A binder for this DUF937 domain-containing protein from a Bacteroidales bacterium had to cover a greasy helical surface of leucine, isoleucine, methionine and phenylalanine, edged with lysines and aspartates. Such a surface rewards burial, but buried side chains must fit, and buried charges need partners.

Target sequence: MLDQFLNTVKGGLVSQLAGKTEVEEGKLDGVANVVTDTFKTGLMDSASKGKLNDIMSLLGKGGGSSPLAGNLINSTVSNLMSKLGLPKGVADKIGGIAIPFIIDKFSDFTSDKGKSNEEGVKDIFGDLLKGSAKDKILGGLGKKFGF

Starting binder, an 88-residue minibinder: SSERFRELAIIILLIILIIEEAEKNDEGEEDAERRLEGILSTEEASEFLPMMLSAFESAMGEEGTPAARLLLRLLRRALRRRERRESA

The predicted pose of the binder on its target:
Amino acid sequence: MLDQFLNTVKGGLVSQLAGKTEVEEGKLDGVANVVTDTFKTGLMDSASKGKLNDIMSLLGKGGGSSPLAGNLINSTVSNLMSKLGLPKGVADKIGGIAIPFIIDKFSDFTSDKGKSNEEGVKDIFGDLLKGSAKDKILGGLGKKFGF
Amino acid sequence: SSERFRELAIIILLIILIIEEAEKNDEGEEDAERRLEGILSTEEASEFLPMMLSAFESAMGEEGTPAARLLLRLLRRALRRRERRESA
């Protein structure tokens, strides 16, 4: 479920950027990967520091104007330049389009999953943890930490 | 639907992202547990600890992987910390 959501976000991002930047169409998948990875890392970093209120604001209405959104854009621009070799002007355009789009998609995803009471929470866990990949991830994590 | 359940969905998403990223990037095994404890110790997560524990146990059934048991252990630890504060 999460993998399918992320793939849908990447496809939508490619569509959003097509014809709007100087990046070759064949390279847009790579751009989408860098952008989504930067976004996920930024969220996890903020969450690790206990900044959940910042994340809640980011994924709420008007969250694209939050300080965390600006930090994510800056990190995205930096990573597009360092990992893909894009010029700063091109990376700036991409960051300014891509981060608001991804915020909107994550906001929609979490709003949809949060509409129910406890049963909705069970569905979120079930949906996110079901599939062969989840068992391997959870099992591998357990071996690393000595469970 | 309640805005508080949207917040819970965000918290659960962050937990799953941390677990999956730890498997993919291998940035540090210690960081995954620390990141999860960082989330579970927050005021925002505190209200949801009993609900998250109940839902996670129901979704995993009676048998759990070692990693599922880690998350359950961290949820239980966080809930016990909350209960000690409320009793003091």

All structures and outcomes here were computed, with no affinity measured. Each trial applied several swaps to the incumbent, the best design so far, so no result can be pinned on a single swap.

## Trial 1: loops and helix ends

In S1Y+D26Q+T65H+P66L, binder T65 had rested on target L138 and S1 had grazed target S116; D26 and P66 had no steady partners. These swaps brought a large decline in predicted binding. Y1 reached target K115, but H65 left target L138, and both it and L66 made only glancing contacts. Losing that packing, or the proline's backbone restraint, may have been costly.

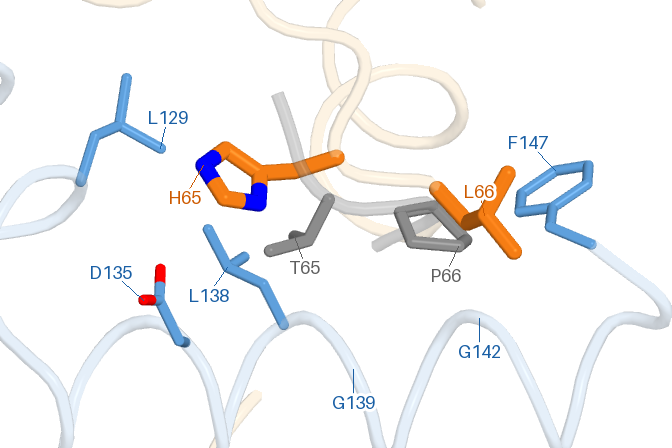
T65H+P66L near target L129, D135, L138 and F147, with old side chains gray, new ones orange and target residues blue. The close-ups each come from a single predicted structure, whose polar contacts are dashed; only those that persist from model to model count as bonds in the text.

## Trial 2: positions 8, 17 and 44

L8A+L17R+E44L replaced binder residues touching target V121 (L8), L2, K40 and M44 (L17), and L52 and N53 (E44). With these in place, the binder appeared in the model to fall far short of the incumbent. No reliable pose emerged. Arginine probably suited neither the greasy patch nor the positive charge of target K40.

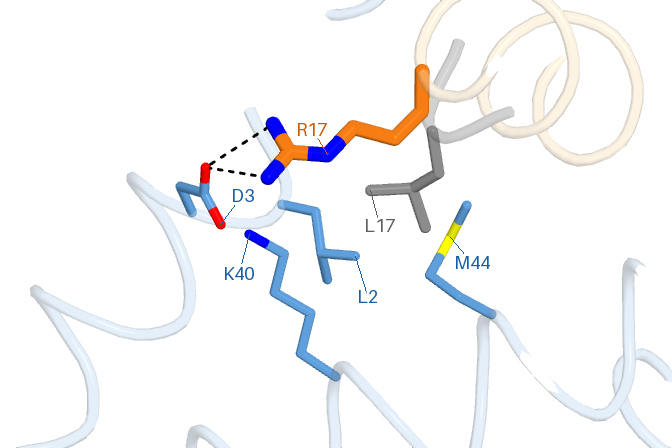
L17R beside target L2, D3, K40 and M44.

## Trial 3: three isoleucines

Before I10L+I12Y+I18A, binder I10 lay against target M56, L59 and T110, I12 against target I124 and F125, and I18 against target M44. The swaps were predicted to impair binding severely. The binder could not be placed with confidence; tyrosine may have crowded its site while alanine left a gap.

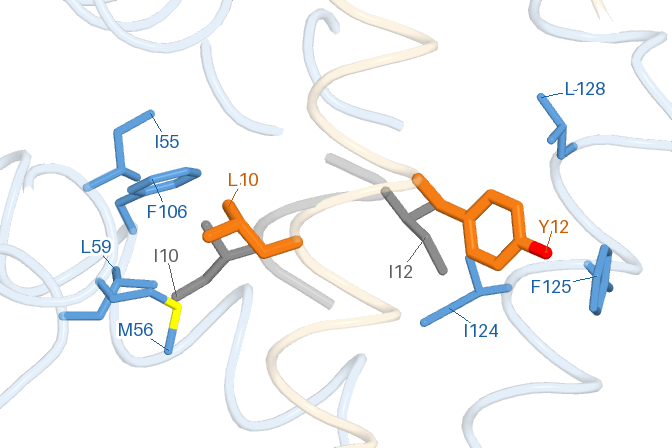
I10L+I12Y among target M56, L59, I124 and F125.

## Trial 4: positions 1, 29 and 42

In S1D+E29D+T42L, only binder T42 had substantial contacts, with target G50 and L52. My reading of the prediction was that binding weakened greatly. The pose became uncertain, and the contacts offer no clear explanation.

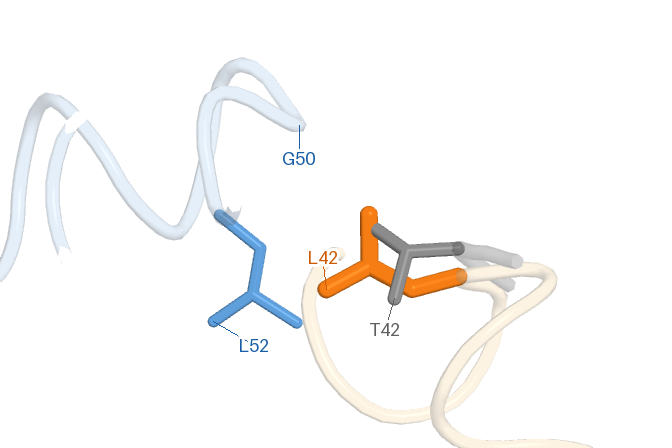
T42L beside target G50 and L52.

## Trial 5: positions 5, 8 and 45

Before F5W+L8R+A45G, binder F5 met target G114, S116, N117 and V121, L8 shared target V121, and A45 brushed target L52. Relative to the incumbent, the swaps strengthened the predicted association, and all were carried forward.

The pose shifted. W5 lay against target V121, F145 and F147, R8 skimmed target F145, and G45 had no steady partner. Elsewhere, binder R35 gained a salt bridge to target D45, F56 reached target I137 and A59 reached target K136, while A9 loosened from target T110 and K113. Tryptophan's broad ring plausibly helped recruit the target's terminal phenylalanines.

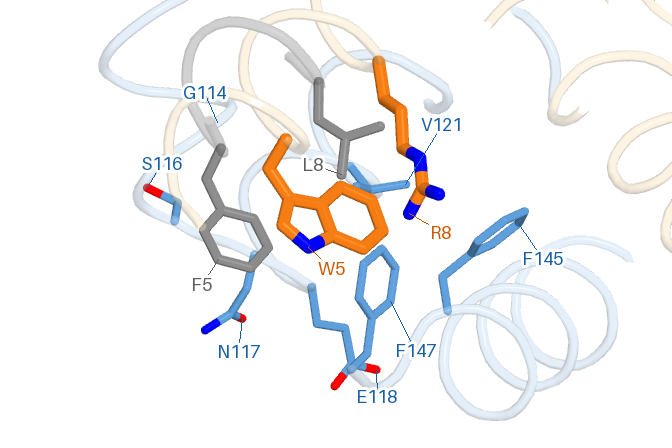
F5W+L8R near target V121, F145 and F147.

## Trial 6: positions 11, 14, 51 and 68

Before I11V+L14F+M51K+A68L, binder L14 nestled among target L43, A47 and I55. I11 touched target L52, M51 touched target F145, and A68 grazed target L128. What followed was a steep drop in computed binding, with no dependable pose. Phenylalanine may have overfilled the leucine's site, and lysine brought charge to an aromatic contact.

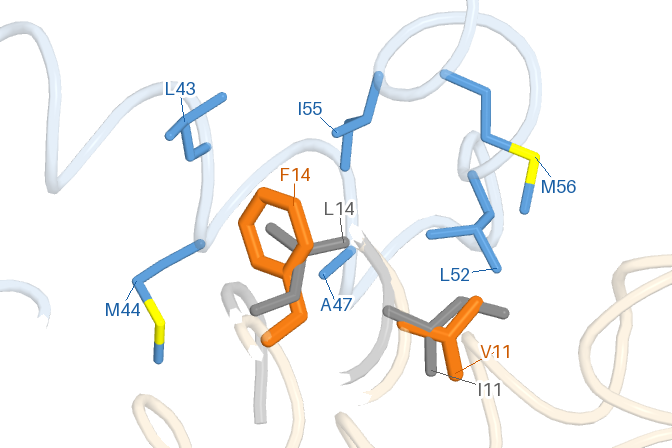
L14F+I11V among target L43, A47, L52 and I55.

## Trial 7: positions 7, 28 and 39

In E7T+G28P+I39L, binder E7 had lain along target L52 and M56, I39 had touched target A47, and G28 had no steady partner. The modelled variant appeared to underperform the incumbent. L39 formed a backbone hydrogen bond with target A47, and binder E21 paired with target K40. However, the shorter T7 hardly reached its neighbors, and binder L14 and I16 lost target L43 and L2, respectively. The lost packing perhaps outweighed the polar gains.

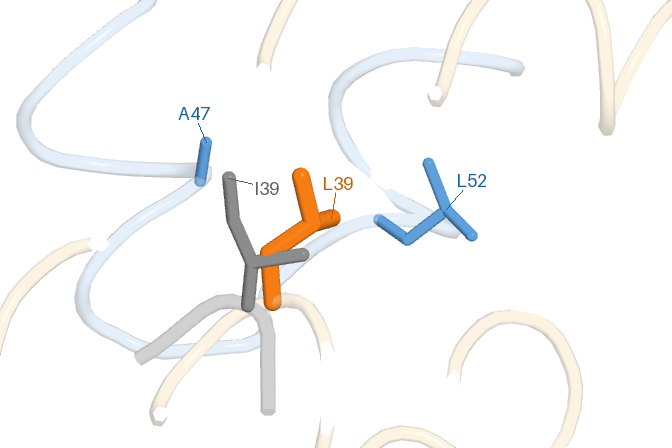
I39L near target A47 and L52.

## Trial 8: positions 7, 48 and 63

Before E7A+F48V+E63Q, binder E7 covered target L52 and M56, F48 met target F145, and E63 skimmed target S132. The prediction was that these swaps badly impaired binding. A7 kept only target M56, V48 still touched target F145, and Q63 stayed peripheral. The smaller side chains probably buried less greasy surface, though the contact changes were modest for such a loss.

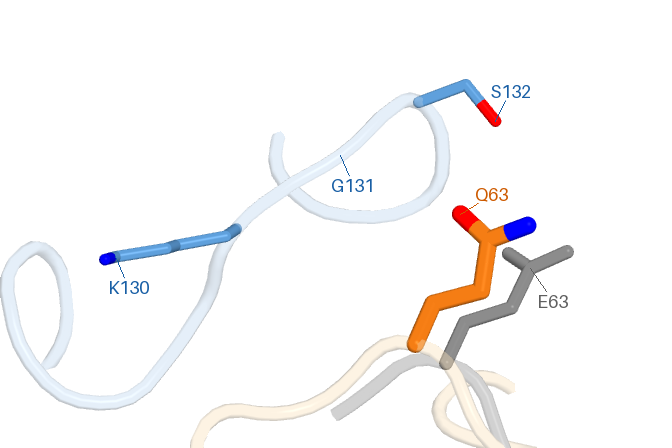
E63Q near target K130, G131 and S132.

## Trial 9: positions 35, 39, 41 and 52

R35V+I39F+S41T+M52V replaced binder R35, which lay over target M44 and S48 and paired with target D45. I39 had touched target A47, S41 had grazed target G50, and M52 had met target F125. I took the prediction to mean much weaker binding. F39 and T41 kept the old contacts, but V35 retained only target M44, and V52 scarcely reached target F125. Valine was probably too short at both sites, and could not form the salt bridge.

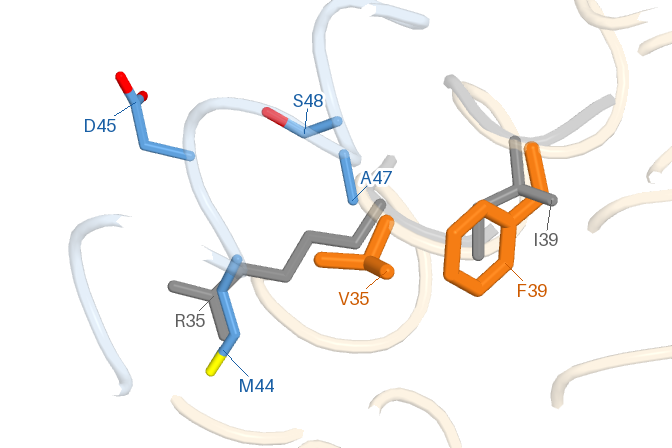
R35V+I39F beside target M44, D45, A47 and S48.

## Trial 10: positions 17, 34 and 35

Before L17D+R34Y+R35G, binder L17 met target L2, K40 and M44, R34 hydrogen-bonded to target S48, and R35 paired with target D45. Compared with the incumbent, the predicted association weakened sharply, and no trustworthy pose remained. Aspartate was likely costly to bury, while glycine removed the salt bridge and may have loosened the helix.

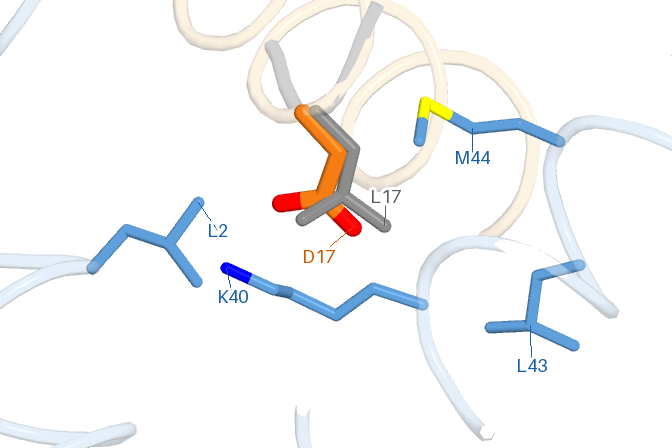
L17D, laid onto the earlier design's pose, near target L2, K40, L43 and M44.

## Trial 11: positions 17, 56, 59 and 68

L17I+F56L+A59K+A68E again changed binder L17, along with F56, which spanned target F125, L129 and I137. A59 had touched target K136 and I137, and A68 had brushed target L128. The result was a large fall in predicted binding. I17 kept target L2 and M44 but not K40, and L56 had no steady contact. K59 moved to target G140, and E68 met target K136 and I137. Leucine apparently could not span what the ring had covered.

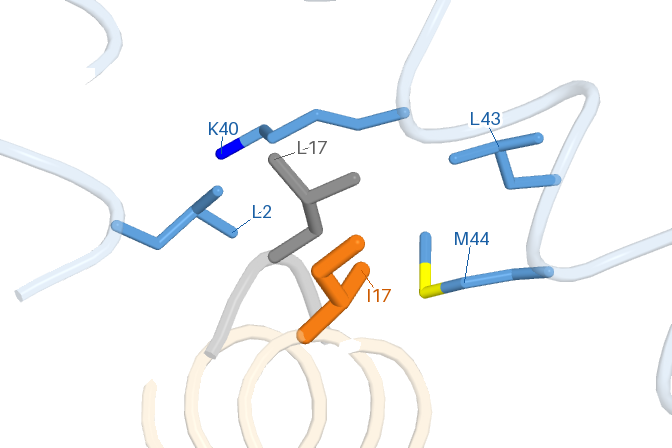
L17I among target L2, K40, L43 and M44.

## Trial 12: positions 9, 10, 16 and 56

Before A9L+I10L+I16K+F56V, binder A9 only skimmed target T110, G114 and I124, and I10 met target M56, L59 and T110. I16 touched target L2, I124 and L128, while F56 spanned target F125, L129 and I137. So altered, the binder appeared in the prediction to trail the incumbent. L9 settled against target T110, G120 and V121, and L10 shifted to target I55, M56 and F106. But K16 kept only target L2, and V56 lost target L129. Those losses may have masked useful filling at position 9.

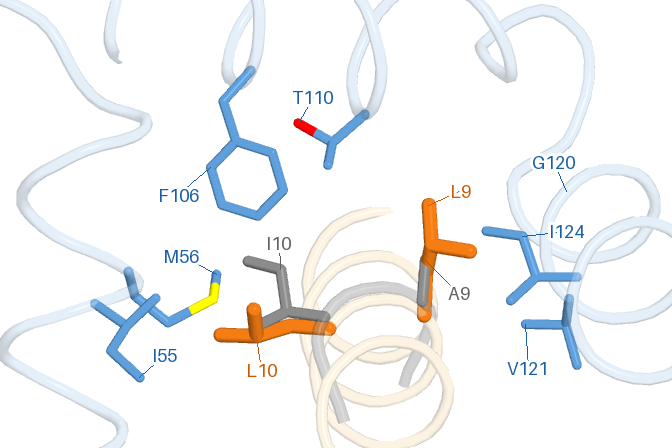
I10L+A9L among target I55, M56, F106, T110, G120 and V121.

## Trial 13: positions 5, 16, 35 and 51

Before W5M+I16V+R35L+M51E, binder W5 bridged target V121, F145 and F147, and I16 met target L2, I124 and L128. R35 paired with target D45, and M51 touched target F145. The swaps were expected, from the model, to impair binding heavily. E51 gained a salt bridge to target K144, but M5 kept only target F147, V16 lost target L128, and L35 could not pair with target D45. The new charge pair apparently failed to compensate.

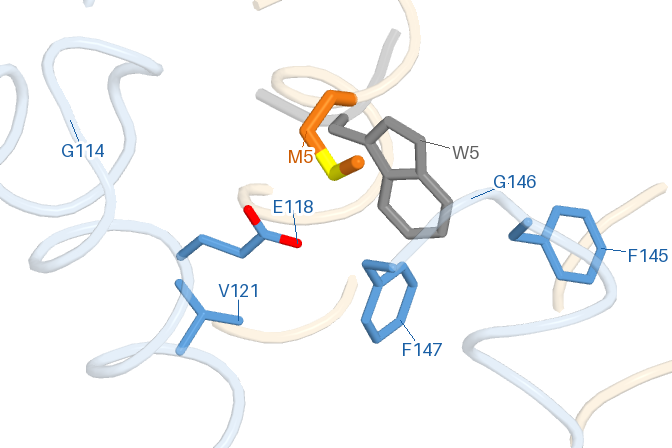
W5M near target V121, F145 and F147.

## Trial 14: positions 20, 34, 48 and 63

In E20A+R34L+F48K+E63Y, binder E20 had sat near the like-charged target D3, R34 had hydrogen-bonded to target S48, F48 had met target F145, and E63 had grazed target S132. I read the computed result as far weaker binding. The placement was unreliable. Any relief of repulsion was probably outweighed by losing the hydrogen bond and the aromatic contact.

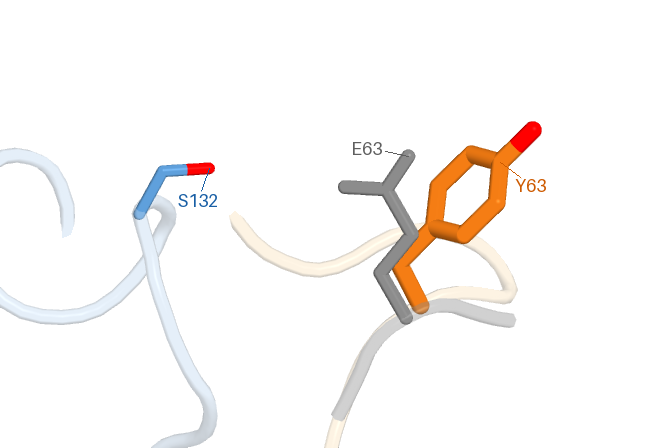
E63Y beside target S132.

## Trial 15: positions 9, 52, 58 and 68

Before A9I+M52L+S58E+A68V, binder A9 hovered near target T110, G114 and I124, M52 touched target F125, S58 had no steady partner, and A68 brushed target L128. Against the incumbent, these swaps strengthened the predicted association, and all were kept.

I9 filled the space among target T110, K113, G120, V121 and I124. L52 added target L141 while keeping F125, V68 settled onto target L128, and E58 formed a salt bridge with target K144. The likely advantage was that underused positions gained partners while established anchors stayed intact.

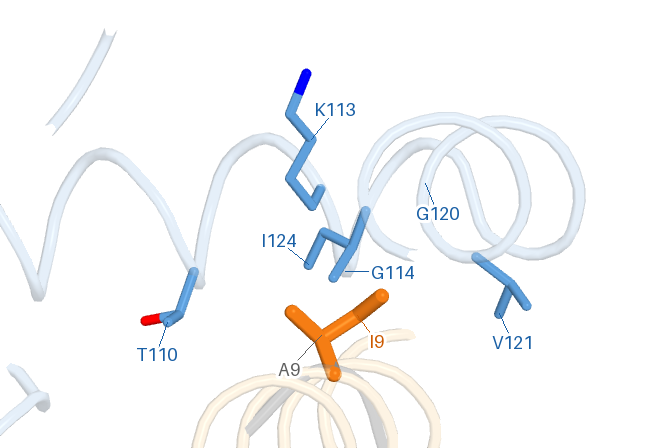
A9I among target T110, K113, G120, V121 and I124.

## Trial 16: positions 17, 18, 35 and 55

In L17R+I18V+R35S+A55S, binder L17, I18 and R35 had all touched target M44, with R35 also pairing with target D45; A55 had met target L141 and K144. Introducing them produced a large decline in predicted binding and no credible pose. Shorter or more polar side chains probably stripped the greasy cover from target M44.

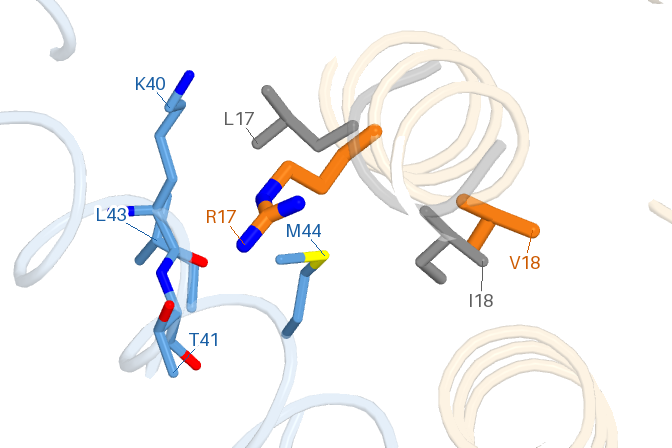
L17R+I18V, laid onto the earlier design's pose, near target K40, L43 and M44.

## Trial 17: positions 35, 41 and 56

Before R35L+S41Q+F56S, binder R35 paired with target D45, S41 skimmed target G50, and F56 covered target F125, L129 and I137. With these swaps, the modelled binder appeared to lag far behind the incumbent. L35 touched target M44, A47 and S48 without a salt bridge, Q41 stayed marginal, and S56 only brushed target I137. Binder E3 and R6 also lost target M56. Giving up both the charge pair and the ring probably explained the loss.

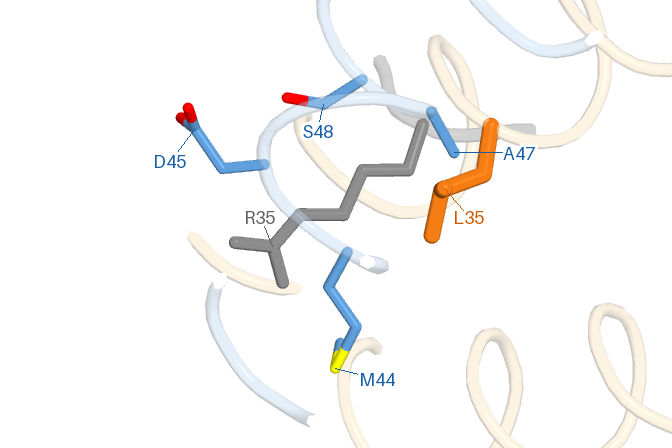
R35L beside target M44, D45, A47 and S48.

## What this target wants

The best design came from trial 15 and carried F5W+L8R+A9I+A45G+M52L+S58E+A68V. Its modelled interface was confident, and it was predicted to bind far better than the start.

Final binder: SSERWRERIIIILLIILIIEEAEKNDEGEEDAERRLEGILSTEEGSEFLPMLLSAFEEAMGEEGTPAVRLLLRLLRRALRRRERRESA

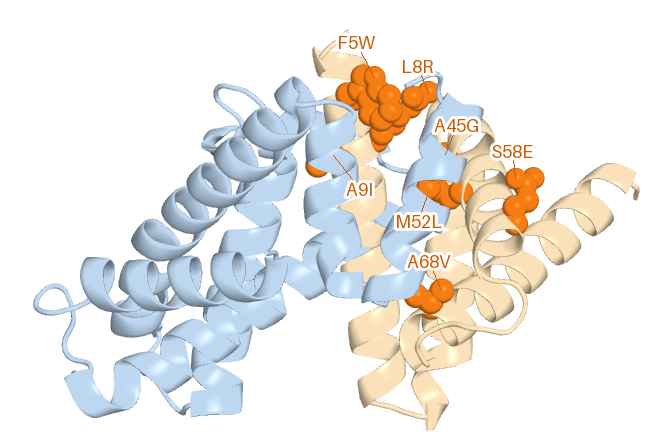
The whole final complex, with the target pale blue, the binder pale orange and side chains that differ from the start as orange spheres.

The predictions favored a hydrophobic first helix: tryptophan at binder position 5 against target V121, F145 and F147, isoleucine at 9 beside target T110 and I124, and aliphatic side chains at 10–14 and 16–18. On the third helix, they favored phenylalanine at 48 for target F145, leucine at 52 for target F125 and L141, and phenylalanine at 56 for target F125, L129 and I137. Valine at 68 covered target L128.

At the rim, they favored long polar side chains with partners: binder R34 for target S48, R35 for target D45 and E58 for target K144. Though always tested in combination, the changes they disfavored were charge at binder 16 or 17, aromatic bulk at 12 or 14, smaller side chains at 5, 7 or 56, and any replacement tried for R35.